# Side-chain substitutions in a minibinder against a DUF3795 protein

The target is a bacterial DUF3795 domain-containing protein, and the sequence used here may represent a single domain of it.

Target sequence: MQPVLSRCGYRCDLCLAYKPNVEKTPANQQILSDGWFKYFGFRIEAANIVCDGCMGDHLKLIDLACPVRPCVIEKGLQTCAACDEYVCEKLKERMVIFEEVKQRMRNDIPEDDYYYLIQPYENKRRLNYYKLTGEIIK

The binding site combines helices and loops. It includes an aromatic group formed by Trp36, Phe37, Tyr39, Phe40, Phe42 and Tyr121, along with the charged residues Glu89, Lys92, Glu93, Arg94, Glu100 and Arg104.

The starting minibinder has 66 residues: QSRVERLVREFAREAYRLRQAGELKQGIGFLQSKKARIFKRAAEARGLSKSEAEIVLYRAVQRLNQ

Structure prediction before any mutation:
């Protein structure tokens, strides 16, 4: 699957809630329900975890209250990387920094937990690299 | 610890009040938000370290979303 960079810098193609990923592996819904609660305190029942992705036709999104998506669309931008106000308060409300997650957990994070539950949402790191290079990293 | 547990319950109750008033928007990145910083500073003012304040808020958010 090609990279799907969201407006806030998440990787929808890496997110287990992304509809193609759920259809391929339905068990991912429970993994994500538990994992989001474990790492972010955020809980959605597994049966409701399906997302069409930030950049696609948006019949269903996990984050219905996202302040970033409508802002980026209104400005006519593809991502926050192109915004003059980059790393504004709106983006900060959806930002994940792995070192802060590690510090909060006080334990090593299992490798699978990183890849499935953290990496998709590491938007600041990914957007910073994208701003400098034009490359969309994991 | 009794102090940490009381703060967790207190912060969960305040977060619930804000959510009911439409003033708390949660997402995966909430713990990095301006509102989260206000909670953490309140915990630090009560004598908690930065690390303890992070944990108290994280636990309060878990309690809110149980």
């Amino acid at each position: 699957m090609q990279p799907v960079l969201s407006r806030c810098g998440y990787r929808c193609d890496l997110c287990l809630a992304y509809k193609p990923n759920v259809e391929k592996t339905p068990a991912n819904q429970q993994i994500l329900s538990d994992g989001w609660f474990k790492y972010f305190g955020f809980r959605i029942e597994a049966a409701n975890i399906v997302c069409d992705g930030c950049m696609g036709d948006h019949l269903k999104l996990i984050d219905l209250a996202c302040p970033v998506r409508p802002c980026v669309i209104e400005k006519g931008l593809q991502t926050c990387a192109a915004c003059d106000e980059y790393v504004c308060e709106k983006l900060k409300e959806r930002m994940v920094i792995f070192e802060e997650v590690k510090q909060r957990m006080r334990n090593d994070i299992p490798e699978d937990d990183y890849y499935y539950l953290i990496q998709p949402y590491e938007n600041k790191r990914r957007l910073n690299y994208y701003k400098l290079t034009g490359e969309i990293i994991k | 610890q009794s102090r940490v547990e009381r703060l967790v319950r207190e912060f969960a109750r305040e977060a619930y009040r804000l959510r009911q008033a439409g003033e708390l928007k949660q997402g995966i990145g909430f713990l990095q938000s301006k509102k989260a910083r206000i909670f953490k500073r309140a915990a630090e003012a009560r004598g908690l370290s930065k690390s303890e304040a992070e944990i108290v808020l994280y636990r309060a958010v878990q309690r809110l979303n149980q």

A binder loop places Ile28 among the target's aromatic rings, helix 2 presents Arg37 to target Glu89, and helix 3 runs past target Phe37, Gly41 and Arg104. All structures and effects described here come from computation, not measurement. Each design makes one substitution in the parent, meaning the best design so far.

## The loop before helix 2 and the end of helix 3

For binding to the target, Lys25 to Asn is predicted to be highly beneficial. The lysine in this binder loop only grazes target Ala65 and Arg94, whereas asparagine hydrogen bonds to both the Ala65 backbone and Arg94. Nearby, binder Gln26 gains contact with target Phe42, and binder Ile28 with target Tyr10 and Val96. The short amide may therefore help to seat the whole loop. This design becomes the parent.

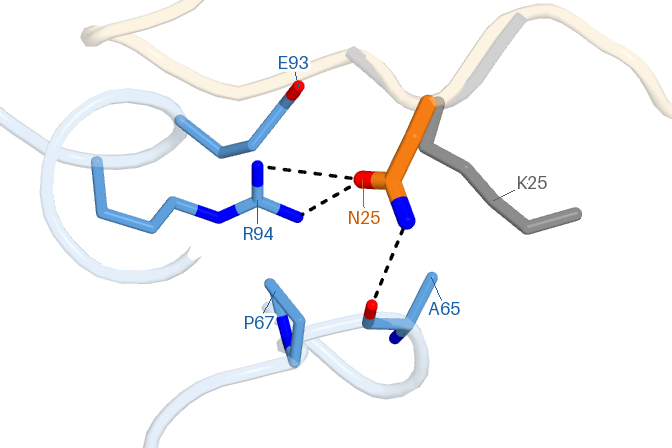
Binder Lys25 to Asn, with the old side chain in gray, the new one in orange, and target Ala65, Pro67, Glu93 and Arg94 in blue. Here and below, any dashes link polar atoms that lie close in one sampled model; a bond that most other predictions lack is treated as absent in the text.

The Val61 to Met variant, modelled in complex with the target, is seemingly a stronger binder. Valine in helix 3 rests against target Gly41, which methionine only brushes, so the contacts do not explain the gain. Methionine's greater tendency to form helices may contribute. Met61 is carried forward with Asn25.

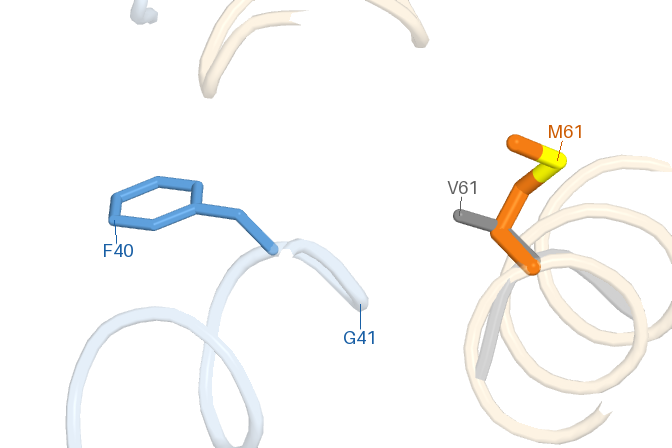
Binder Val61 to Met, shown with target Phe40 and Gly41.

Carrying Ile28 to Phe, the binder is predicted to interact far more weakly than the parent does. The loop isoleucine nestles among target Tyr10, Trp36, Phe40, Phe42, Val96 and Tyr121. Phenylalanine loses Phe40 and Val96, although its backbone hydrogen bonds to target Arg94. Binder Leu31 and Gln32 gain packing, but Asn25 loses its hydrogen bonds and Gln26 leaves target Phe42. The larger ring appears to rearrange the loop, and Ile28 stays.

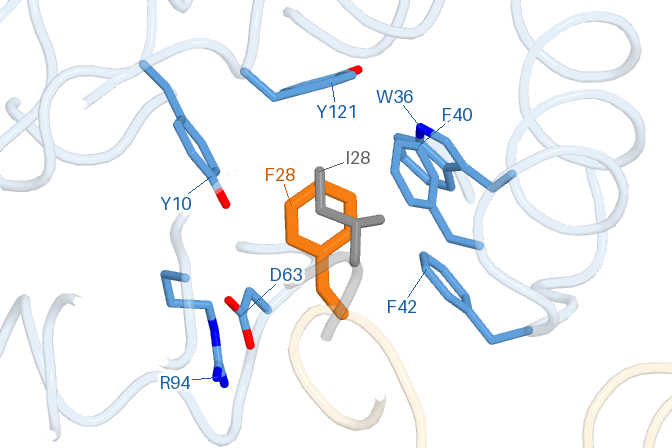
Binder Ile28 to Phe, among target Tyr10, Trp36, Phe40, Phe42, Asp63, Arg94 and Tyr121.

Gln66 to Trp is computed to be very harmful to binding. The binder's C-terminal glutamine lies against target Phe37, while tryptophan hardly meets that ring. Farther away, binder Ile55 gains contact with target Arg106, but binder Ile28 loses target Tyr10 and Val96. Tryptophan seems to add a large nonpolar surface with little to bury it against. The parent is unchanged.

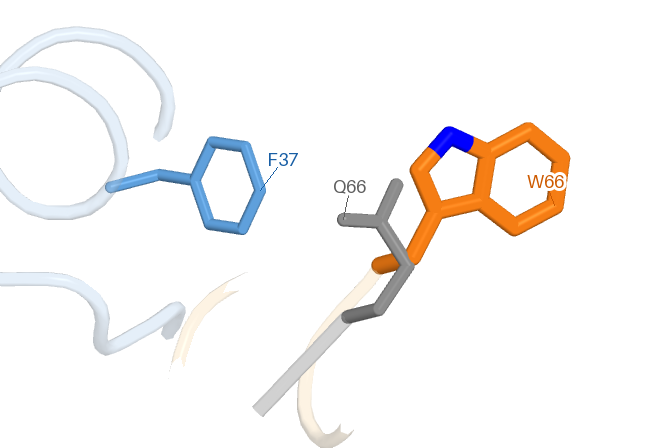
Binder Gln66 to Trp, shown with target Phe37.

## Helices 2 and 3 beside the target's charged residues

Modelled with the target, the Arg37 to Leu variant appears to bind more weakly. Arginine in helix 2 forms a salt bridge with target Glu89, despite the nearby positive charge of target Lys92. Leucine makes no lasting contact. A new hydrogen bond from binder Gln26 to the target Gly41 backbone apparently cannot make up for the lost ion pair, and Arg37 is retained.

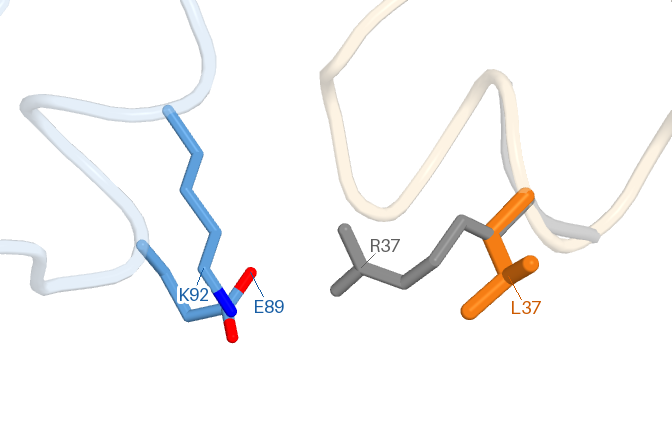
Binder Arg37 to Leu, shown with target Glu89 and Lys92.

With Ile55 to Glu, the predicted interaction is weaker than the parent's. This helix 3 isoleucine skims target Arg104 and Arg106. Glutamate keeps only a marginal contact with Arg106 and forms no salt bridge. Such small changes leave the cause uncertain, but they show that an acid placed near arginines need not pair with them. Ile55 stays.

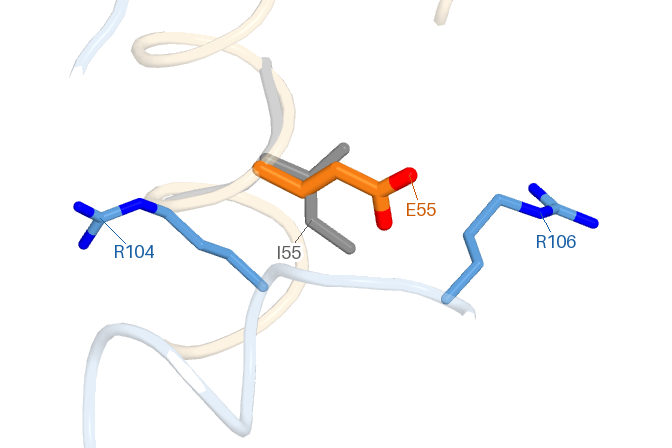
Binder Ile55 to Glu, shown with target Arg104 and Arg106.

For binding, Glu54 to Tyr is predicted to be harmful. Glutamate in helix 3 forms a salt bridge with target Arg104 while lying near the like charge of target Glu100. Tyrosine lies against both residues and hydrogen bonds to Glu100. These contacts may not repay the combined cost of losing the ion pair and fitting a bulky ring between charged groups. The parent keeps Glu54.

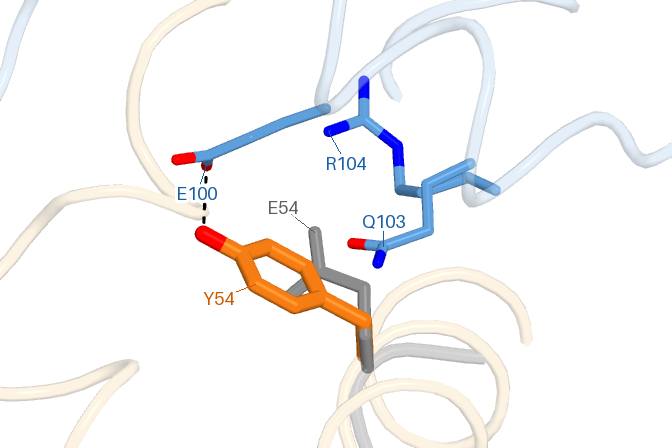
Binder Glu54 to Tyr, shown with target Glu100, Gln103 and Arg104.

The modelled Tyr58 to Phe variant is seemingly a stronger binder. Tyrosine in helix 3 hydrogen bonds to the target Lys38 backbone and contacts target Phe40 and Arg104. Phenylalanine gives up that bond, keeps the packing and extends it to target Tyr39, Gly41 and Met105. Removing the hydroxyl probably frees the ring to settle more fully against this surface. Phe58 joins Asn25 and Met61 in the parent.

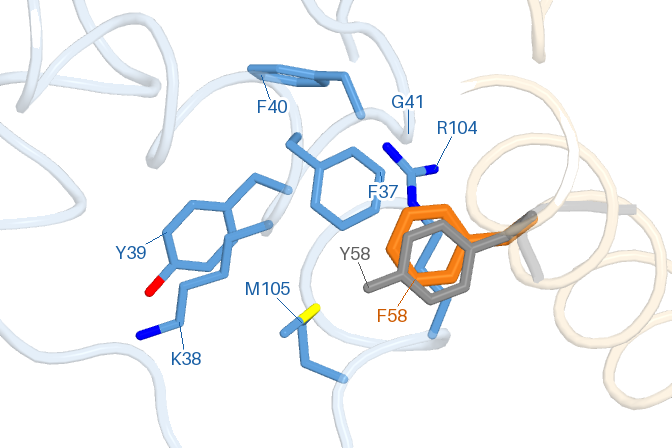
Binder Tyr58 to Phe, shown with target Phe37 through Gly41, Arg104 and Met105.

Carrying Arg37 to Tyr, the binder has a weaker computed interaction than the parent. The salt bridge from helix 2 to target Glu89 disappears, and tyrosine finds no consistent partner. Leucine and tyrosine differ in size and polarity yet share this result, which suggests that the position needs arginine's charge and reach. Arg37 remains.

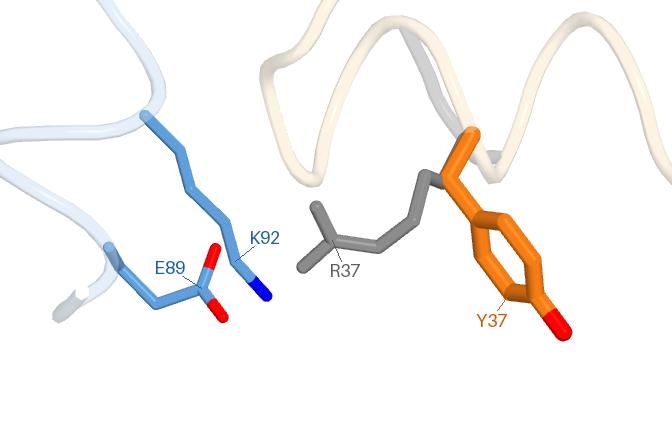
Binder Arg37 to Tyr, shown with target Glu89 and Lys92.

## The junction of the loop with helix 2, and the C-terminus

Ile28 to Phe, now made in the parent containing Phe58, is predicted to harm binding. The ring loses isoleucine's contacts with target Tyr10, Phe40, Val96 and Tyr121, and instead meets target Ile44, Ile62, Asp63 and Arg94. Binder Leu31 and Gln32 again gain contacts, while the Asn25 hydrogen bonds and Gln26 packing are again lost. An aromatic pocket need not suit an aromatic side chain, and isoleucine, which seems the better shape, is kept.

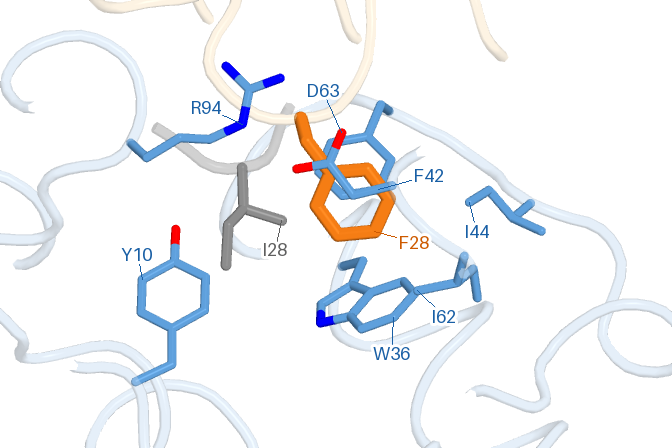
Binder Ile28 to Phe, among target Tyr10, Trp36, Phe42, Ile44, Ile62, Asp63 and Arg94.

In the modelled complex, the Gln66 to Ile variant seems a much weaker binder. The terminal glutamine's packing against target Phe37 dwindles to a glancing contact. A branched, nonpolar side chain may be poorly suited to the chain end, although this local change hardly accounts for so large an effect. Gln66 is retained.

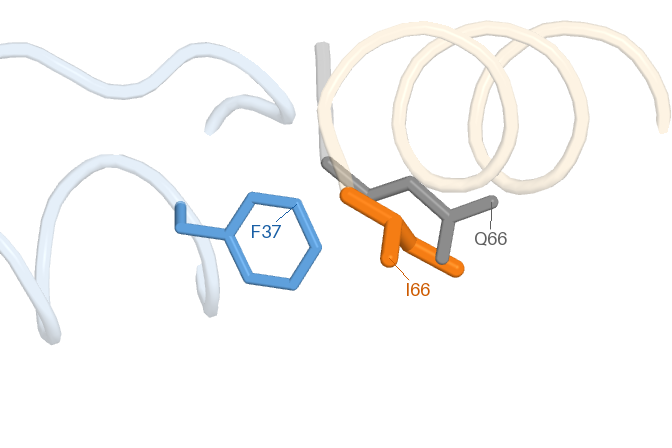
Binder Gln66 to Ile, shown with target Phe37.

With Lys34 to Ile, the binder is expected to hold the target less tightly than the parent does. Lysine in helix 2 sits at the fringe of target Glu89 and Glu93, whereas isoleucine presses directly against Glu89. Charges attract without close contact, so lysine plausibly complements this acidic patch better than a hydrocarbon can. Lys34 stays.

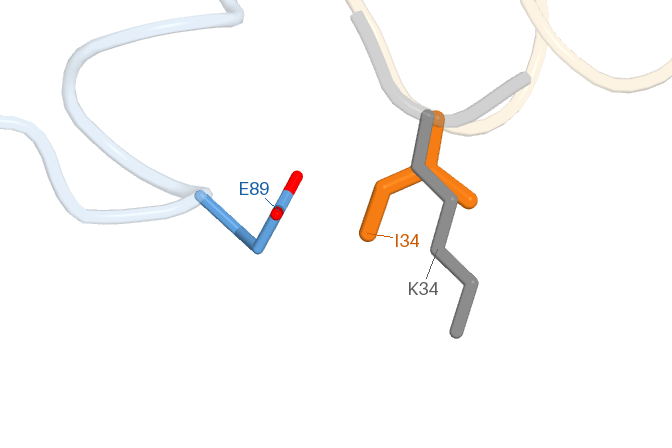
Binder Lys34 to Ile, shown with target Glu89.

The predicted effect of Gln66 to Leu on binding is harmful. Leucine rests against target Phe37 as the terminal glutamine does, so the contacts offer no explanation. Together with tryptophan and isoleucine, it suggests that hydrophobic side chains are disfavored here even when they reach the ring. The parent is unchanged.

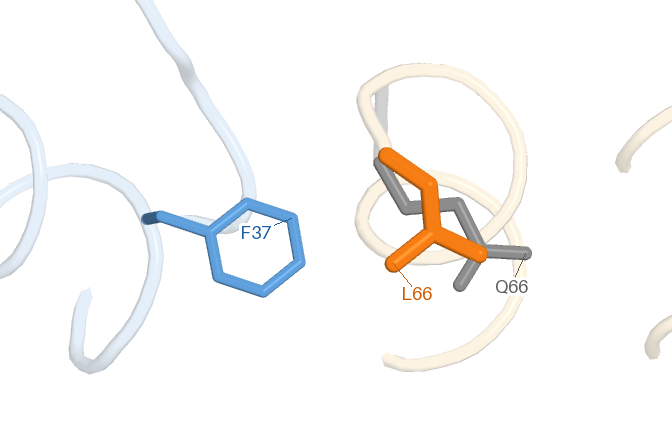
Binder Gln66 to Leu, shown with target Phe37.

The Ser33 to Gln variant is apparently a weaker binder when modelled with the target. Both residues contact target Glu93 from the end of the loop, and the differences arise elsewhere. Binder Gln32, Ile55 and Met61 gain packing, but Asn25 loses its bonds to target Ala65 and Arg94, and binder Gln26 parts from target Phe42. As with phenylalanine at position 28, extra bulk may shift the loop. Ser33 is kept.

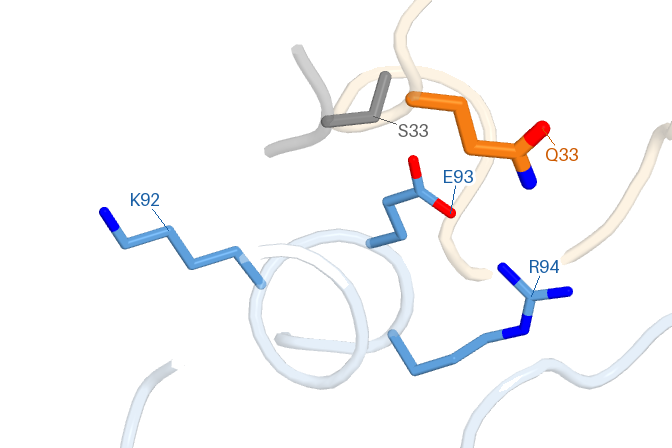
Binder Ser33 to Gln, shown with target Lys92, Glu93 and Arg94.

## Polar positions along helix 3 and at the chain end

Carrying Asn65 to Gln, the binder forms a weaker predicted interaction than the parent. Asparagine, at the end of helix 3, touches target Phe37 and hydrogen bonds to the target Gly41 backbone. Glutamine keeps Phe37 and adds target Phe42 but loses the hydrogen bond, probably because its extra methylene moves the amide out of position. Asn65 stays.

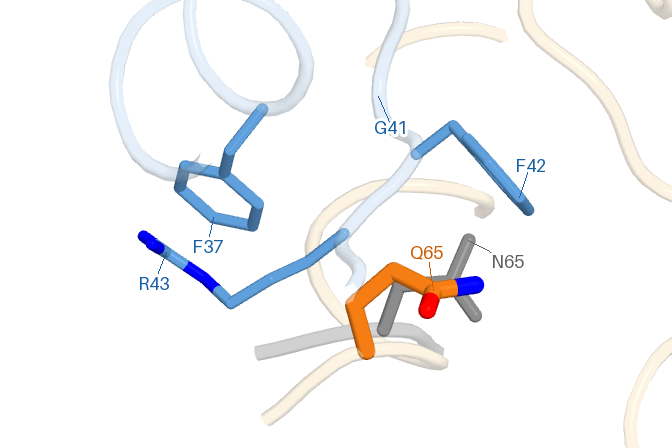
Binder Asn65 to Gln, shown with target Phe37, Gly41, Phe42 and Arg43.

For binding to the target, Asn65 to Ser is computed to be detrimental. Serine preserves both the contact with target Phe37 and the bond to the target Gly41 backbone. However, binder Ile28 loses target Phe42, and binder Phe58 loses target Met105. Making the same bond with a shorter side chain may pull the binder away from its best packing. Asn65 is again retained.

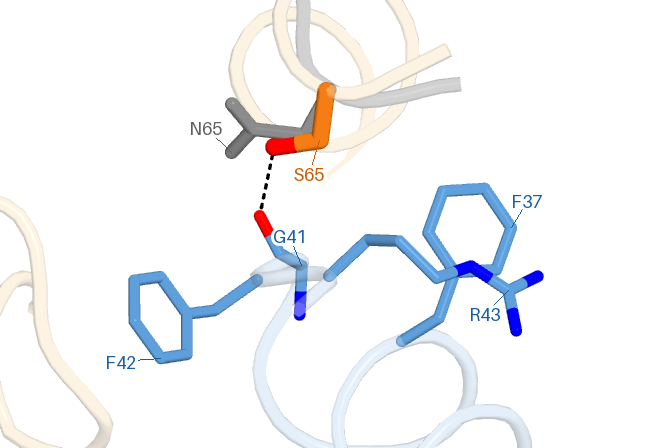
Binder Asn65 to Ser, shown with target Phe37, Gly41, Phe42 and Arg43.

The Glu54 to Asn variant, modelled in the complex, is seemingly no different as a binder. It gives up the salt bridge with target Arg104 but also removes a like charge near target Glu100. Both the new asparagine and binder Ser51 hydrogen bond to target Gln103. Gains and losses appear to balance, so the salt bridge looks replaceable. The parent keeps Glu54.

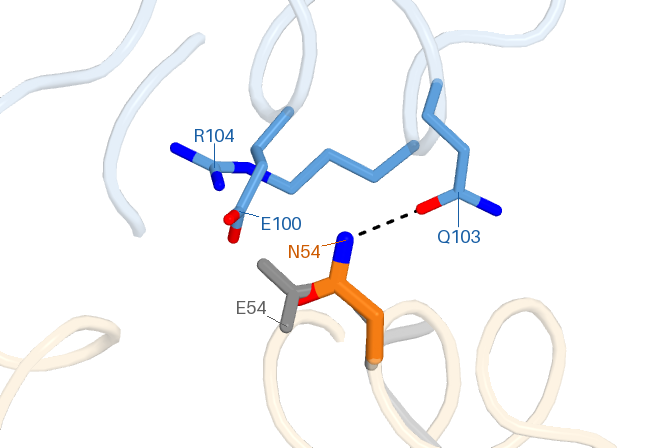
Binder Glu54 to Asn, shown with target Glu100, Gln103 and Arg104.

With Asn65 to His, the computed interaction is weaker than the parent's. Histidine spreads across target Phe37, Phe42 and Arg43 but lacks asparagine's hydrogen bond to the target Gly41 backbone. As with glutamine, broader packing seems a poor exchange for a well-placed polar bond. The substitution is not carried forward.

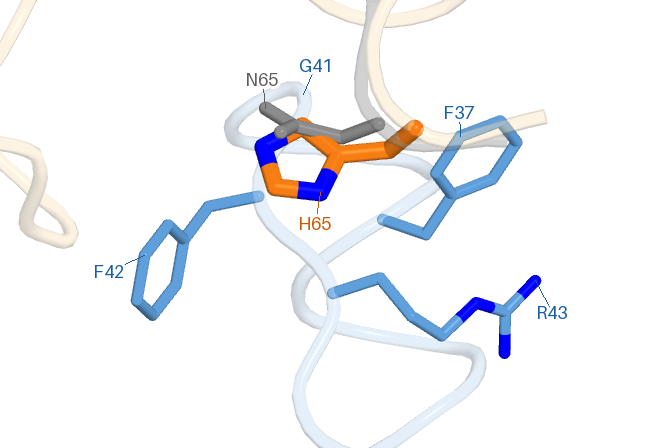
Binder Asn65 to His, shown with target Phe37, Gly41, Phe42 and Arg43.

Gln66 to Ser is predicted to be of little consequence for binding. Serine maintains the terminal contact with target Phe37 despite its smaller size. Set beside the hydrophobic substitutions, this suggests that polarity matters more than length at the chain end. The parent keeps Gln66.

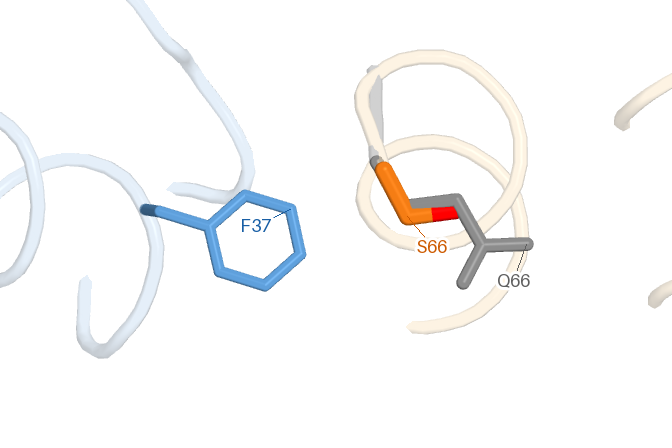
Binder Gln66 to Ser, shown with target Phe37.

## The interface as a whole

The best design combines Lys25 to Asn, Val61 to Met and Tyr58 to Phe. Its predicted binding is far better than that of the starting design, and its interface is modelled with confidence.

Final sequence: QSRVERLVREFAREAYRLRQAGELNQGIGFLQSKKARIFKRAAEARGLSKSEAEIVLFRAMQRLNQ

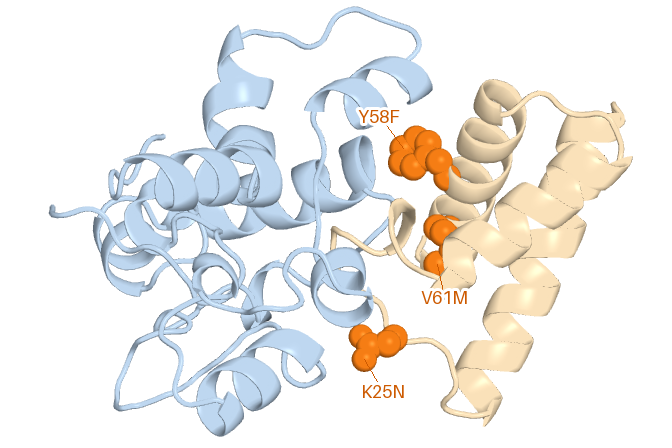
The final complex, with the target in pale blue, the binder in pale orange and the side chains that differ from the start as orange spheres.

The predictions favor a binder with two hydrophobic anchors: Ile28 in the target's aromatic pocket, and Phe58 against target Tyr39, Phe40, Gly41, Arg104 and Met105. Short amides support them, with binder Asn25 bonding to target Arg94 and the Ala65 backbone, and binder Asn65 to the target Gly41 backbone. Helix 2 does best with positive side chains at positions 34 and 37, near target Glu89. Methionine is preferred to valine at binder position 61, for reasons the contacts do not reveal. Position 54 accepts glutamate or asparagine, and position 66 glutamine or serine.

The predictions disfavor extra bulk at binder positions 28 and 33, uncharged replacements at 34 and 37, tyrosine at 54, glutamate at 55, a longer or shorter side chain at 65, and a hydrophobic C-terminus. Across these designs, added contacts tend not to help when they displace the loop's hydrogen bonds or the packing of the anchors.